Researcher: The target is uL22, a protein of the large ribosomal subunit, from Spirochaetales. Its site spans several strands, a helix and nearby loops.

Target sequence: MLVNRRYTAKGKNLPSSPKKVRPIADNIRGESYIKAIAVLCSMPNKGAKLLEKVVKSAASNAMYHNKNLSEDMIFVKTVMVDDGRRRKKIWPRARGRADRLVNRNCHIFVEVDEKKDIKG

Starting 71-residue minibinder: SEVEYLTDSVLYLFREKIDMAKEEGRPEIHMYVVVYKYQDIVLDMAVRFLRLDEDVESARREGNHIFIRLQ

Predicted starting complex, target first:
Amino acid sequence: MLVNRRYTAKGKNLPSSPKKVRPIADNIRGESYIKAIAVLCSMPNKGAKLLEKVVKSAASNAMYHNKNLSEDMIFVKTVMVDDGRRRKKIWPRARGRADRLVNRNCHIFVEVDEKKDIKG
Amino acid sequence: SEVEYLTDSVLYLFREKIDMAKEEGRPEIHMYVVVYKYQDIVLDMAVRFLRLDEDVESARREGNHIFIRLQ
């Protein structure tokens, strides 16, 4: 299969823990774009909303670059969740500002592609 | 082949991550990676190629997690 253009998107430094996002990524890999969005929209947590935005961006890129693609022809090919940095600052002073302990961040990378089989 | 197709996808995304880590001066990368098919084979192949990368000192896999130490 020749891939002349990759349909990707990324969210950098998103305010959600990679630990929280990983199981959501597991739930949507390989799903059609429409089903993936429906699942993500139904979930009330921040990680799902962030992943939804990245998946939508990847699909939008795909449809922008290939006008023959519609939403029903796209599926989630690859998801990567970056766990690149822990707050090295182990300075959890409860005075708020330094306790960005809730500042567990992640990068999310999504690639989507065109379904090759009508029935999968 | 489909395994090569997916391995290339993973390596492409890792290249972006490696470049970002180098710019930020971070010596280590940890990625959780899921692909739609052939998960284990693809991740094993990706690690083999990452170990050959000139920017990579070492790479290892634990389940769906890939850990890289940069040169």

Modeller: The structures and binding effects here are computed predictions rather than measurements. The binder's first strand pairs backbone to backbone with target Val79, Val81 and Asp83, while its first helix lies across target Met80 and Phe109. Each candidate carries swaps in the binder and is compared with the baseline, the best design so far.

Researcher: Glu4, in the first helix, has no steady target contact. Would Glu4Asp give a stronger or weaker binder?

Modeller: Neither; predicted binding is comparable. The shorter acid also makes no lasting contact.

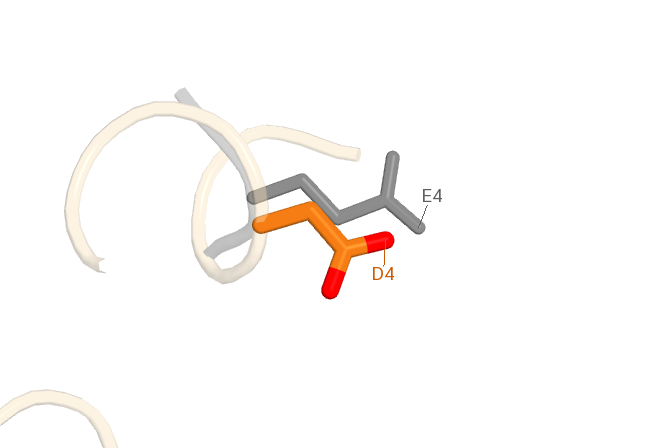
Glu4Asp, with the old side chain gray and the new orange; target residues, otherwise blue, are too distant to appear. Only one of the repeated predictions is pictured each time, with dashes for its possible hydrogen bonds; the text goes by what most predictions agree on, which may be fewer bonds.

Researcher: Val34, on the first strand, touches target Ala25, Arg29 and Val79. Is the binder worse after Val34Trp?

Modeller: Yes, it is predicted to bind worse. Tryptophan adds contacts with target Ile28, Val76 and Thr78 and hydrogen-bonds to Ala25's backbone, but its bulk may strain the fit beside the paired strands.

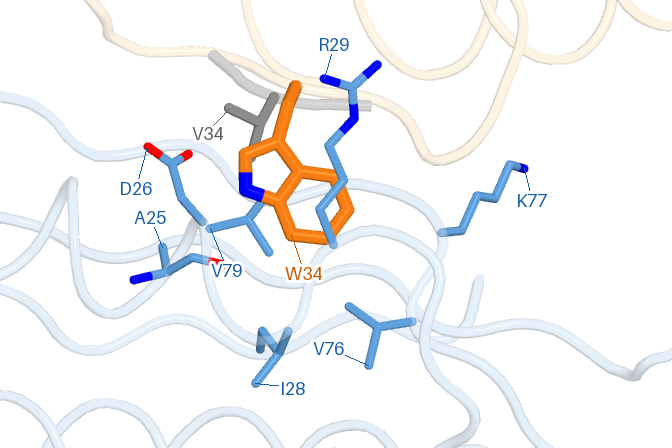
Val34Trp with target Ala25, Ile28, Arg29 and Val79.

Researcher: Ser9, in the first helix, hydrogen-bonds to target Glu111. What does Ser9Tyr do to the complex?

Modeller: It weakens it, in the prediction. Tyrosine rests against Glu111 without that bond, and binder Tyr5 trades its hydrogen bond to target Lys77 for one to Glu111. The ring is probably too large here.

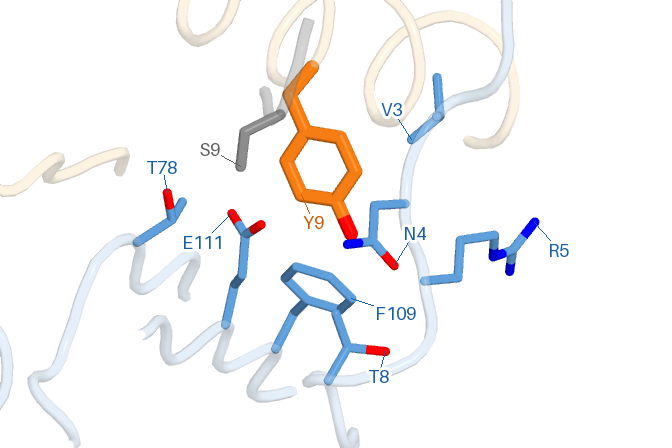
Ser9Tyr with target Thr8, Phe109 and Glu111.

Researcher: On the first strand, Tyr32 touches target Arg22, Asp26 and Val81, hydrogen-bonding to Asp26, while Val35 touches target Thr78. Which way, if any, would Tyr32Ile with Val35Met move binding?

Modeller: Sharply downward, as modelled. Ile32 keeps the backbone pairing but loses target Asp26; Met35 exchanges target Thr78 for a backbone hydrogen bond to Arg29. Losing tyrosine's ring and hydroxyl may be costly, though neither swap is isolated.

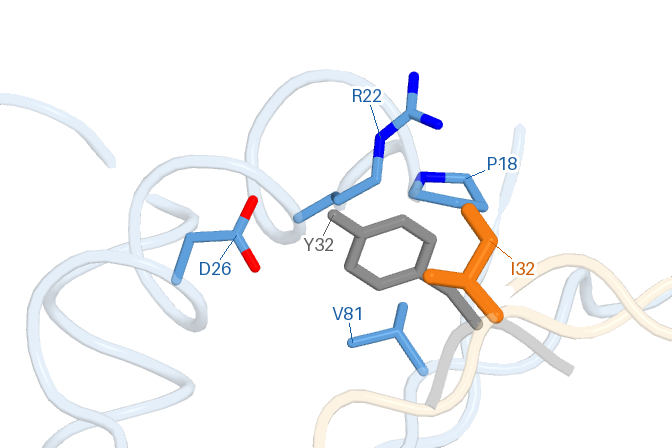
Tyr32Ile with target Arg22, Asp26 and Val81.

Researcher: Phe14, in the first helix, leans on target Met80. Is a Phe14Leu binder stronger or weaker?

Modeller: Neither, by prediction. Leucine only grazes Met80, and binder Leu13 loses target Phe109, suggesting that this packing has some slack.

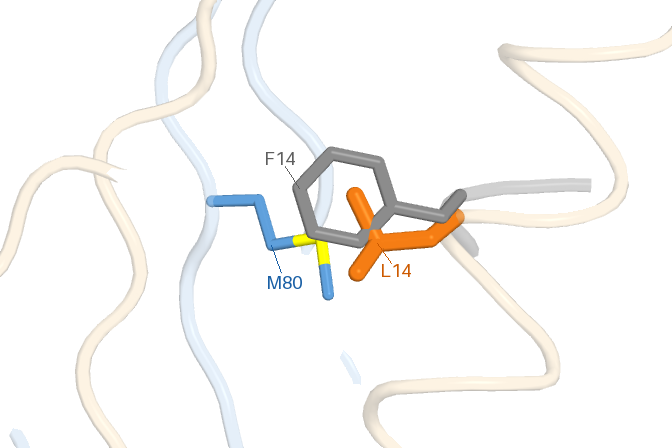
Phe14Leu with target Met80.

Researcher: Val35 meets target Thr78; Tyr36, in the following loop, lies against target Phe75 and Lys77 and pairs with the latter's backbone. Is the binder worse with Val35Leu and Tyr36Asn?

Modeller: Yes, predicted binding is far worse. No reliable pose emerges, so the new contacts are unknown. Small, polar asparagine may be unable to replace the ring's packing.

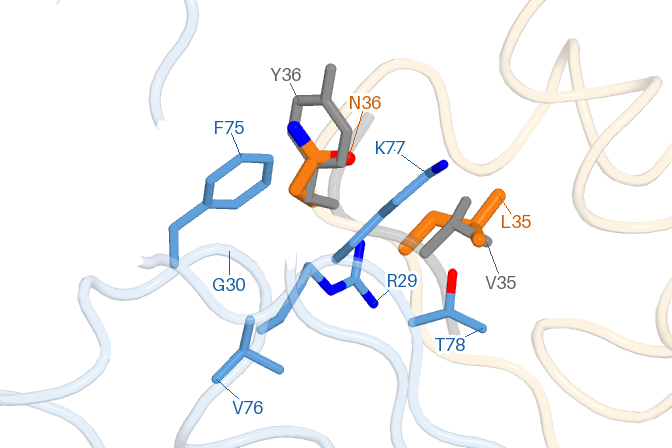
Val35Leu and Tyr36Asn with target Phe75, Lys77 and Thr78.

Researcher: At those same positions, what do Val35Leu and Tyr36Phe do to the complex's strength?

Modeller: Nothing notable is predicted. Phe36 preserves tyrosine's contacts, and Leu35 touches target Thr78. Both candidates contain Leu35, so the previous drop points to asparagine: position 36 seems to need its ring but not its hydroxyl.

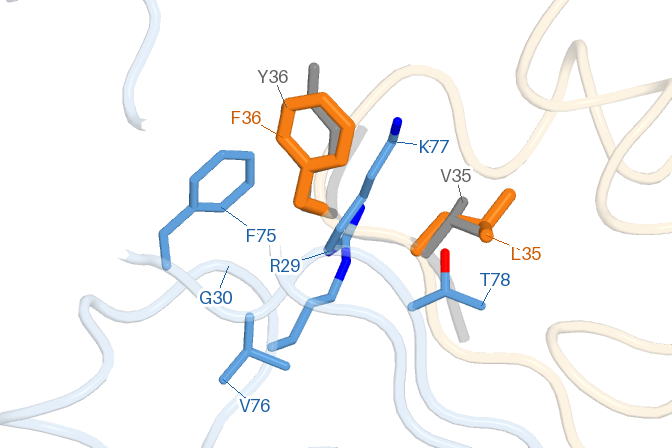
Val35Leu and Tyr36Phe with target Phe75, Lys77 and Thr78.

Researcher: Tyr12, in the first helix, contacts target Arg6, and loop residue Arg26 brushes target Arg85. Where would Tyr12Met with Arg26Lys move binding?

Modeller: Computed binding stays put. Met12 still covers target Arg6, apparently standing in for the ring, and Lys26 has no stable partner.

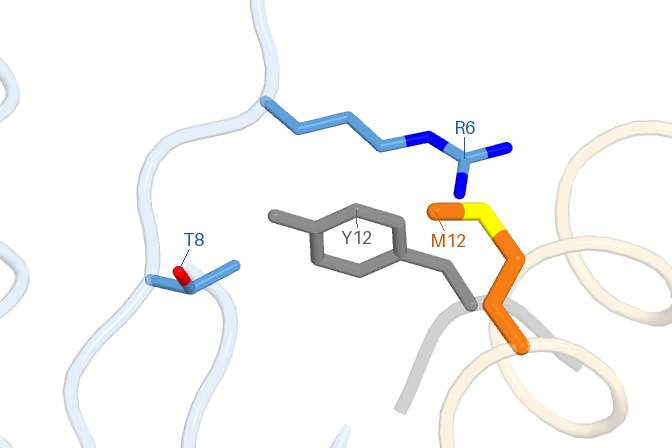
Tyr12Met with target Arg6 and Thr8.

Researcher: Ala46, in the second helix, has no steady target contact; loop residue Asn64 skims target Asp26 and Arg29. Would Ala46Val with Asn64Gln bind more strongly or more weakly?

Modeller: More strongly, by prediction, and both swaps enter the baseline. Gln64 hydrogen-bonds to target Asp26, plausibly through its longer reach, and binder Val35 trades target Thr78 for a backbone bond to Arg29. Val46 stays off the interface, but an indirect contribution cannot be excluded.

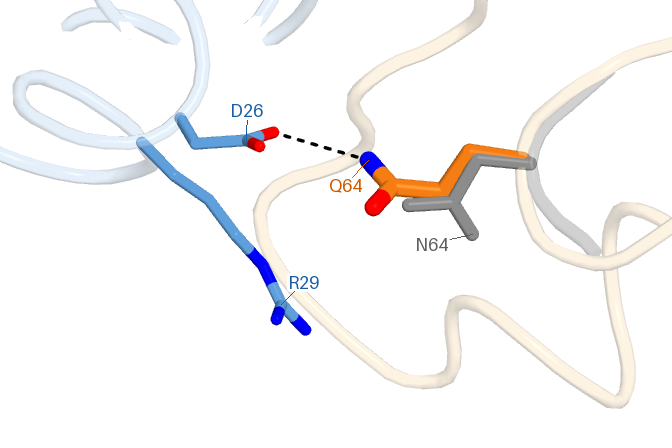
Asn64Gln with target Asp26 and Arg29.

Researcher: Ser9 now hydrogen-bonds to target Arg6 and Glu111. Is Ser9Trp worse than this baseline?

Modeller: Yes, it is expected to bind far worse, despite bonding to Glu111 and touching target Val3, Thr8 and Phe109. The Arg6 bond is gone and, as with tyrosine, bulk probably disturbs how the helix sits.

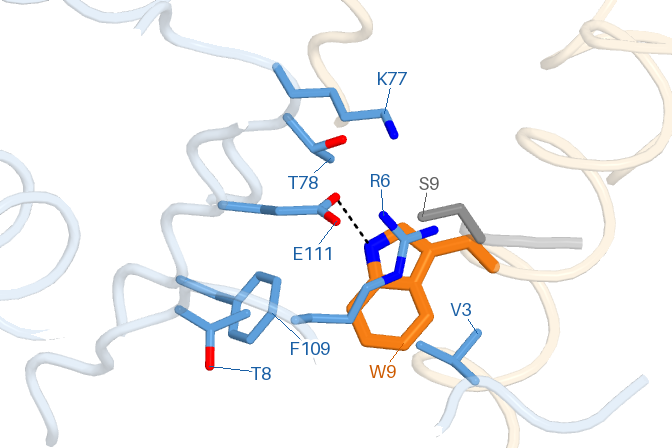
Ser9Trp with target Val3, Arg6, Phe109 and Glu111.

Researcher: Tyr32 bonds to target Asp26, and Val34 touches target Ala25, Arg29 and Val79. What do Tyr32Gln and Val34Ile do to the complex?

Modeller: They weaken the modelled complex. Gln32 bonds to target Arg22's backbone but loses Asp26, which Ile34 now touches. The missing tyrosine, the added bulk at 34, or both could be responsible.

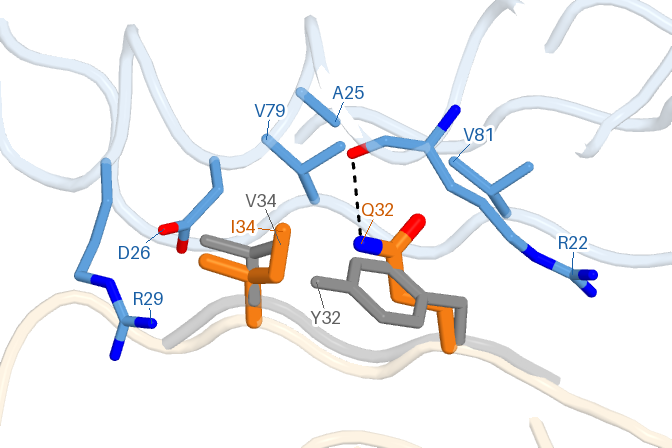
Tyr32Gln and Val34Ile with target Arg22, Asp26 and Arg29.

Researcher: From those same contacts, which way would Tyr32Ala with Val34Tyr move binding?

Modeller: Steeply downward, in the prediction. Tyr34 spreads onto target Arg22 and Asp26, but binder positions 32 and 64 lose their hydrogen bonds to Asp26. A ring at 34 apparently cannot replace the one at 32.

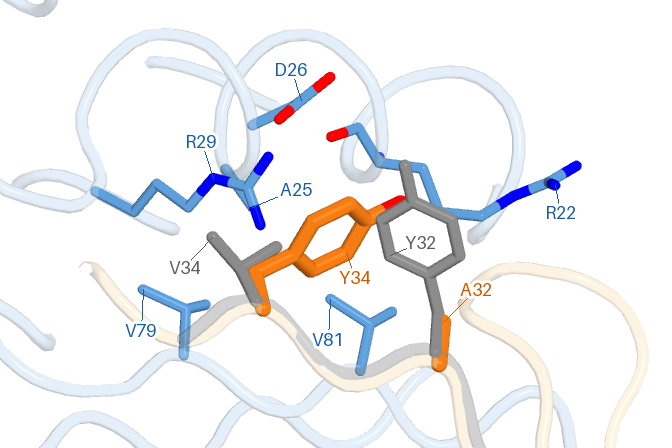
Tyr32Ala and Val34Tyr with target Arg22, Ala25 and Asp26.

Researcher: Asp8, in the first helix, lacks a steady target partner. Stronger or weaker with Asp8Glu?

Modeller: Neither; expected binding is much as before. The longer acid finds no partner either.

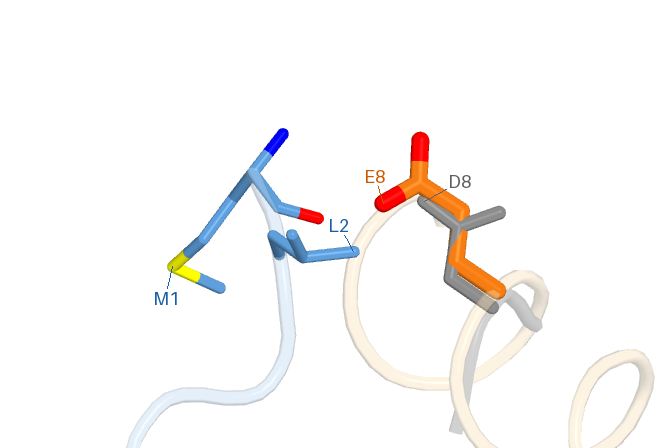
Asp8Glu with target Met1 and Leu2.

Researcher: Glu24, in the first helix, makes no lasting target contact; Gln39, in the second, rests on target Arg29. Is the binder worse after Glu24Ala and Gln39Tyr?

Modeller: Yes, computed binding is worse. Tyr39 scarcely reaches target Arg29, and Ala24 remains unengaged. Reduced packing may matter, but binder Tyr36 and Gln64 gain contacts, so the cause is unclear.

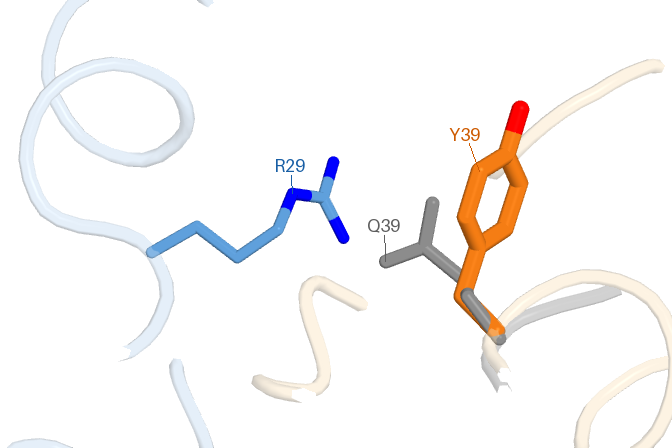
Gln39Tyr with target Arg29.

Researcher: Lys17, in the first helix, forms a salt bridge with target Asp82. What does Lys17Ala do to the complex?

Modeller: It is predicted to strengthen it greatly, and joins the baseline. Ala17 sits against target Phe109, binder Leu13 gains target Thr8 and Thr78, and binder Met20 reaches target Lys10. Removing the long, charged side chain probably lets the helix settle closer, outweighing the salt bridge.

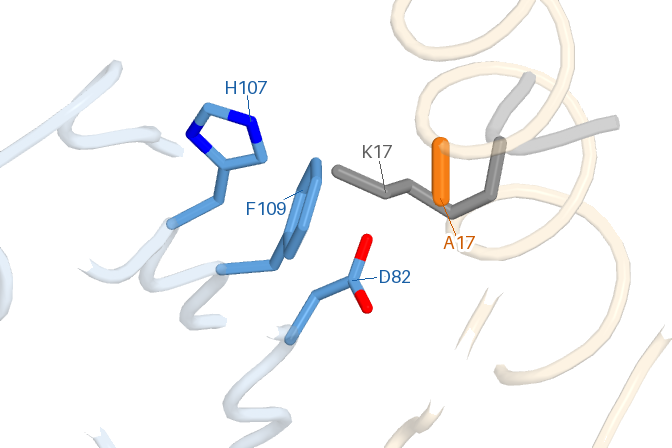
Lys17Ala with target Asp82, His107 and Phe109.

Researcher: Val34 now touches target Ala25, Asp26 and Arg29. Would Val34Ala move binding either way?

Modeller: It stays put, as modelled. Alanine retains target Ala25, Arg29 and the backbone pairing with Val79, so a small side chain seems sufficient. The baseline keeps valine.

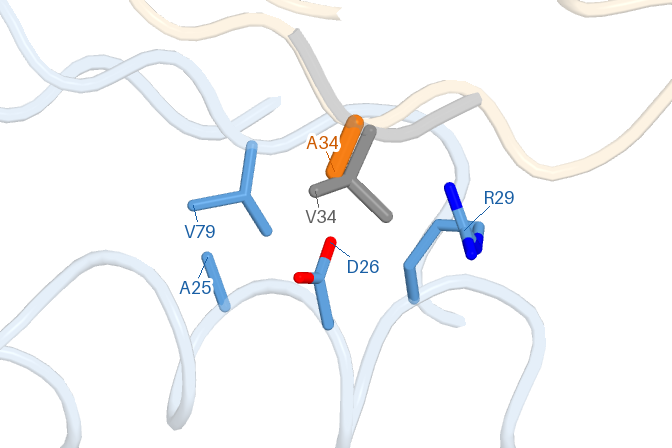
Val34Ala with target Ala25, Arg29 and Val79.

Researcher: Val35's backbone hydrogen-bonds to target Arg29. Would Val35Leu alone make a stronger or weaker binder?

Modeller: Neither; the prediction is comparable. Leucine keeps that bond and adds contact with target Thr78, without evident benefit.

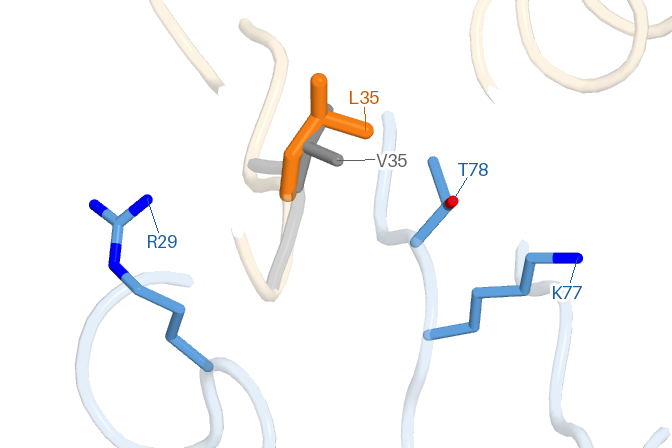
Val35Leu with target Arg29, Lys77 and Thr78.

Researcher: Which design is best overall?

Modeller: The one carrying Lys17Ala, Ala46Val and Asn64Gln, which has a confidently modelled interface and far better predicted binding than the start.

Its sequence: SEVEYLTDSVLYLFREAIDMAKEEGRPEIHMYVVVYKYQDIVLDMVVRFLRLDEDVESARREGQHIFIRLQ

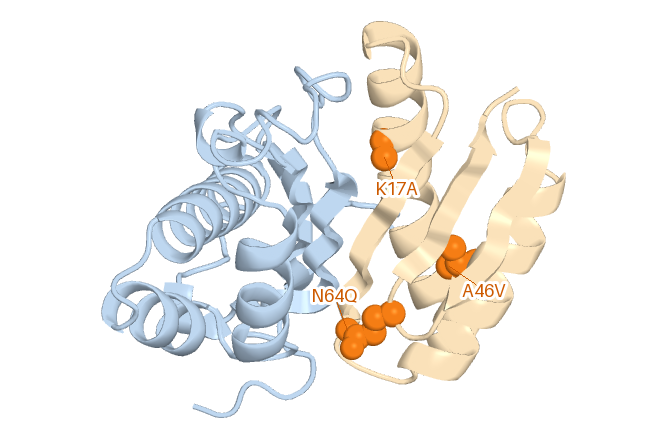
The final complex, target pale blue and binder pale orange, with side chains that differ from the start as orange spheres.

Researcher: What does this target want from a binder?

Modeller: The predictions favor backbone pairing from binder positions 32, 34 and 36 to target Val81, Val79 and Lys77. They prefer tyrosine at 32, reaching target Asp26; valine or alanine at 34; and an aromatic ring at 36, against target Phe75. Glutamine at 64, favored together with Val46, offers Asp26 another hydrogen bond.

On the first helix, they favor small residues, serine at 9 and alanine at 17, with hydrophobic Leu13 and Met20 covering target Phe109 and phenylalanine or leucine at 14 near target Met80. They disfavor large rings at 9 or 34, and candidates lacking the rings at 32 or 36. Close fit appears to count for more here than extra contacts or a salt bridge from position 17.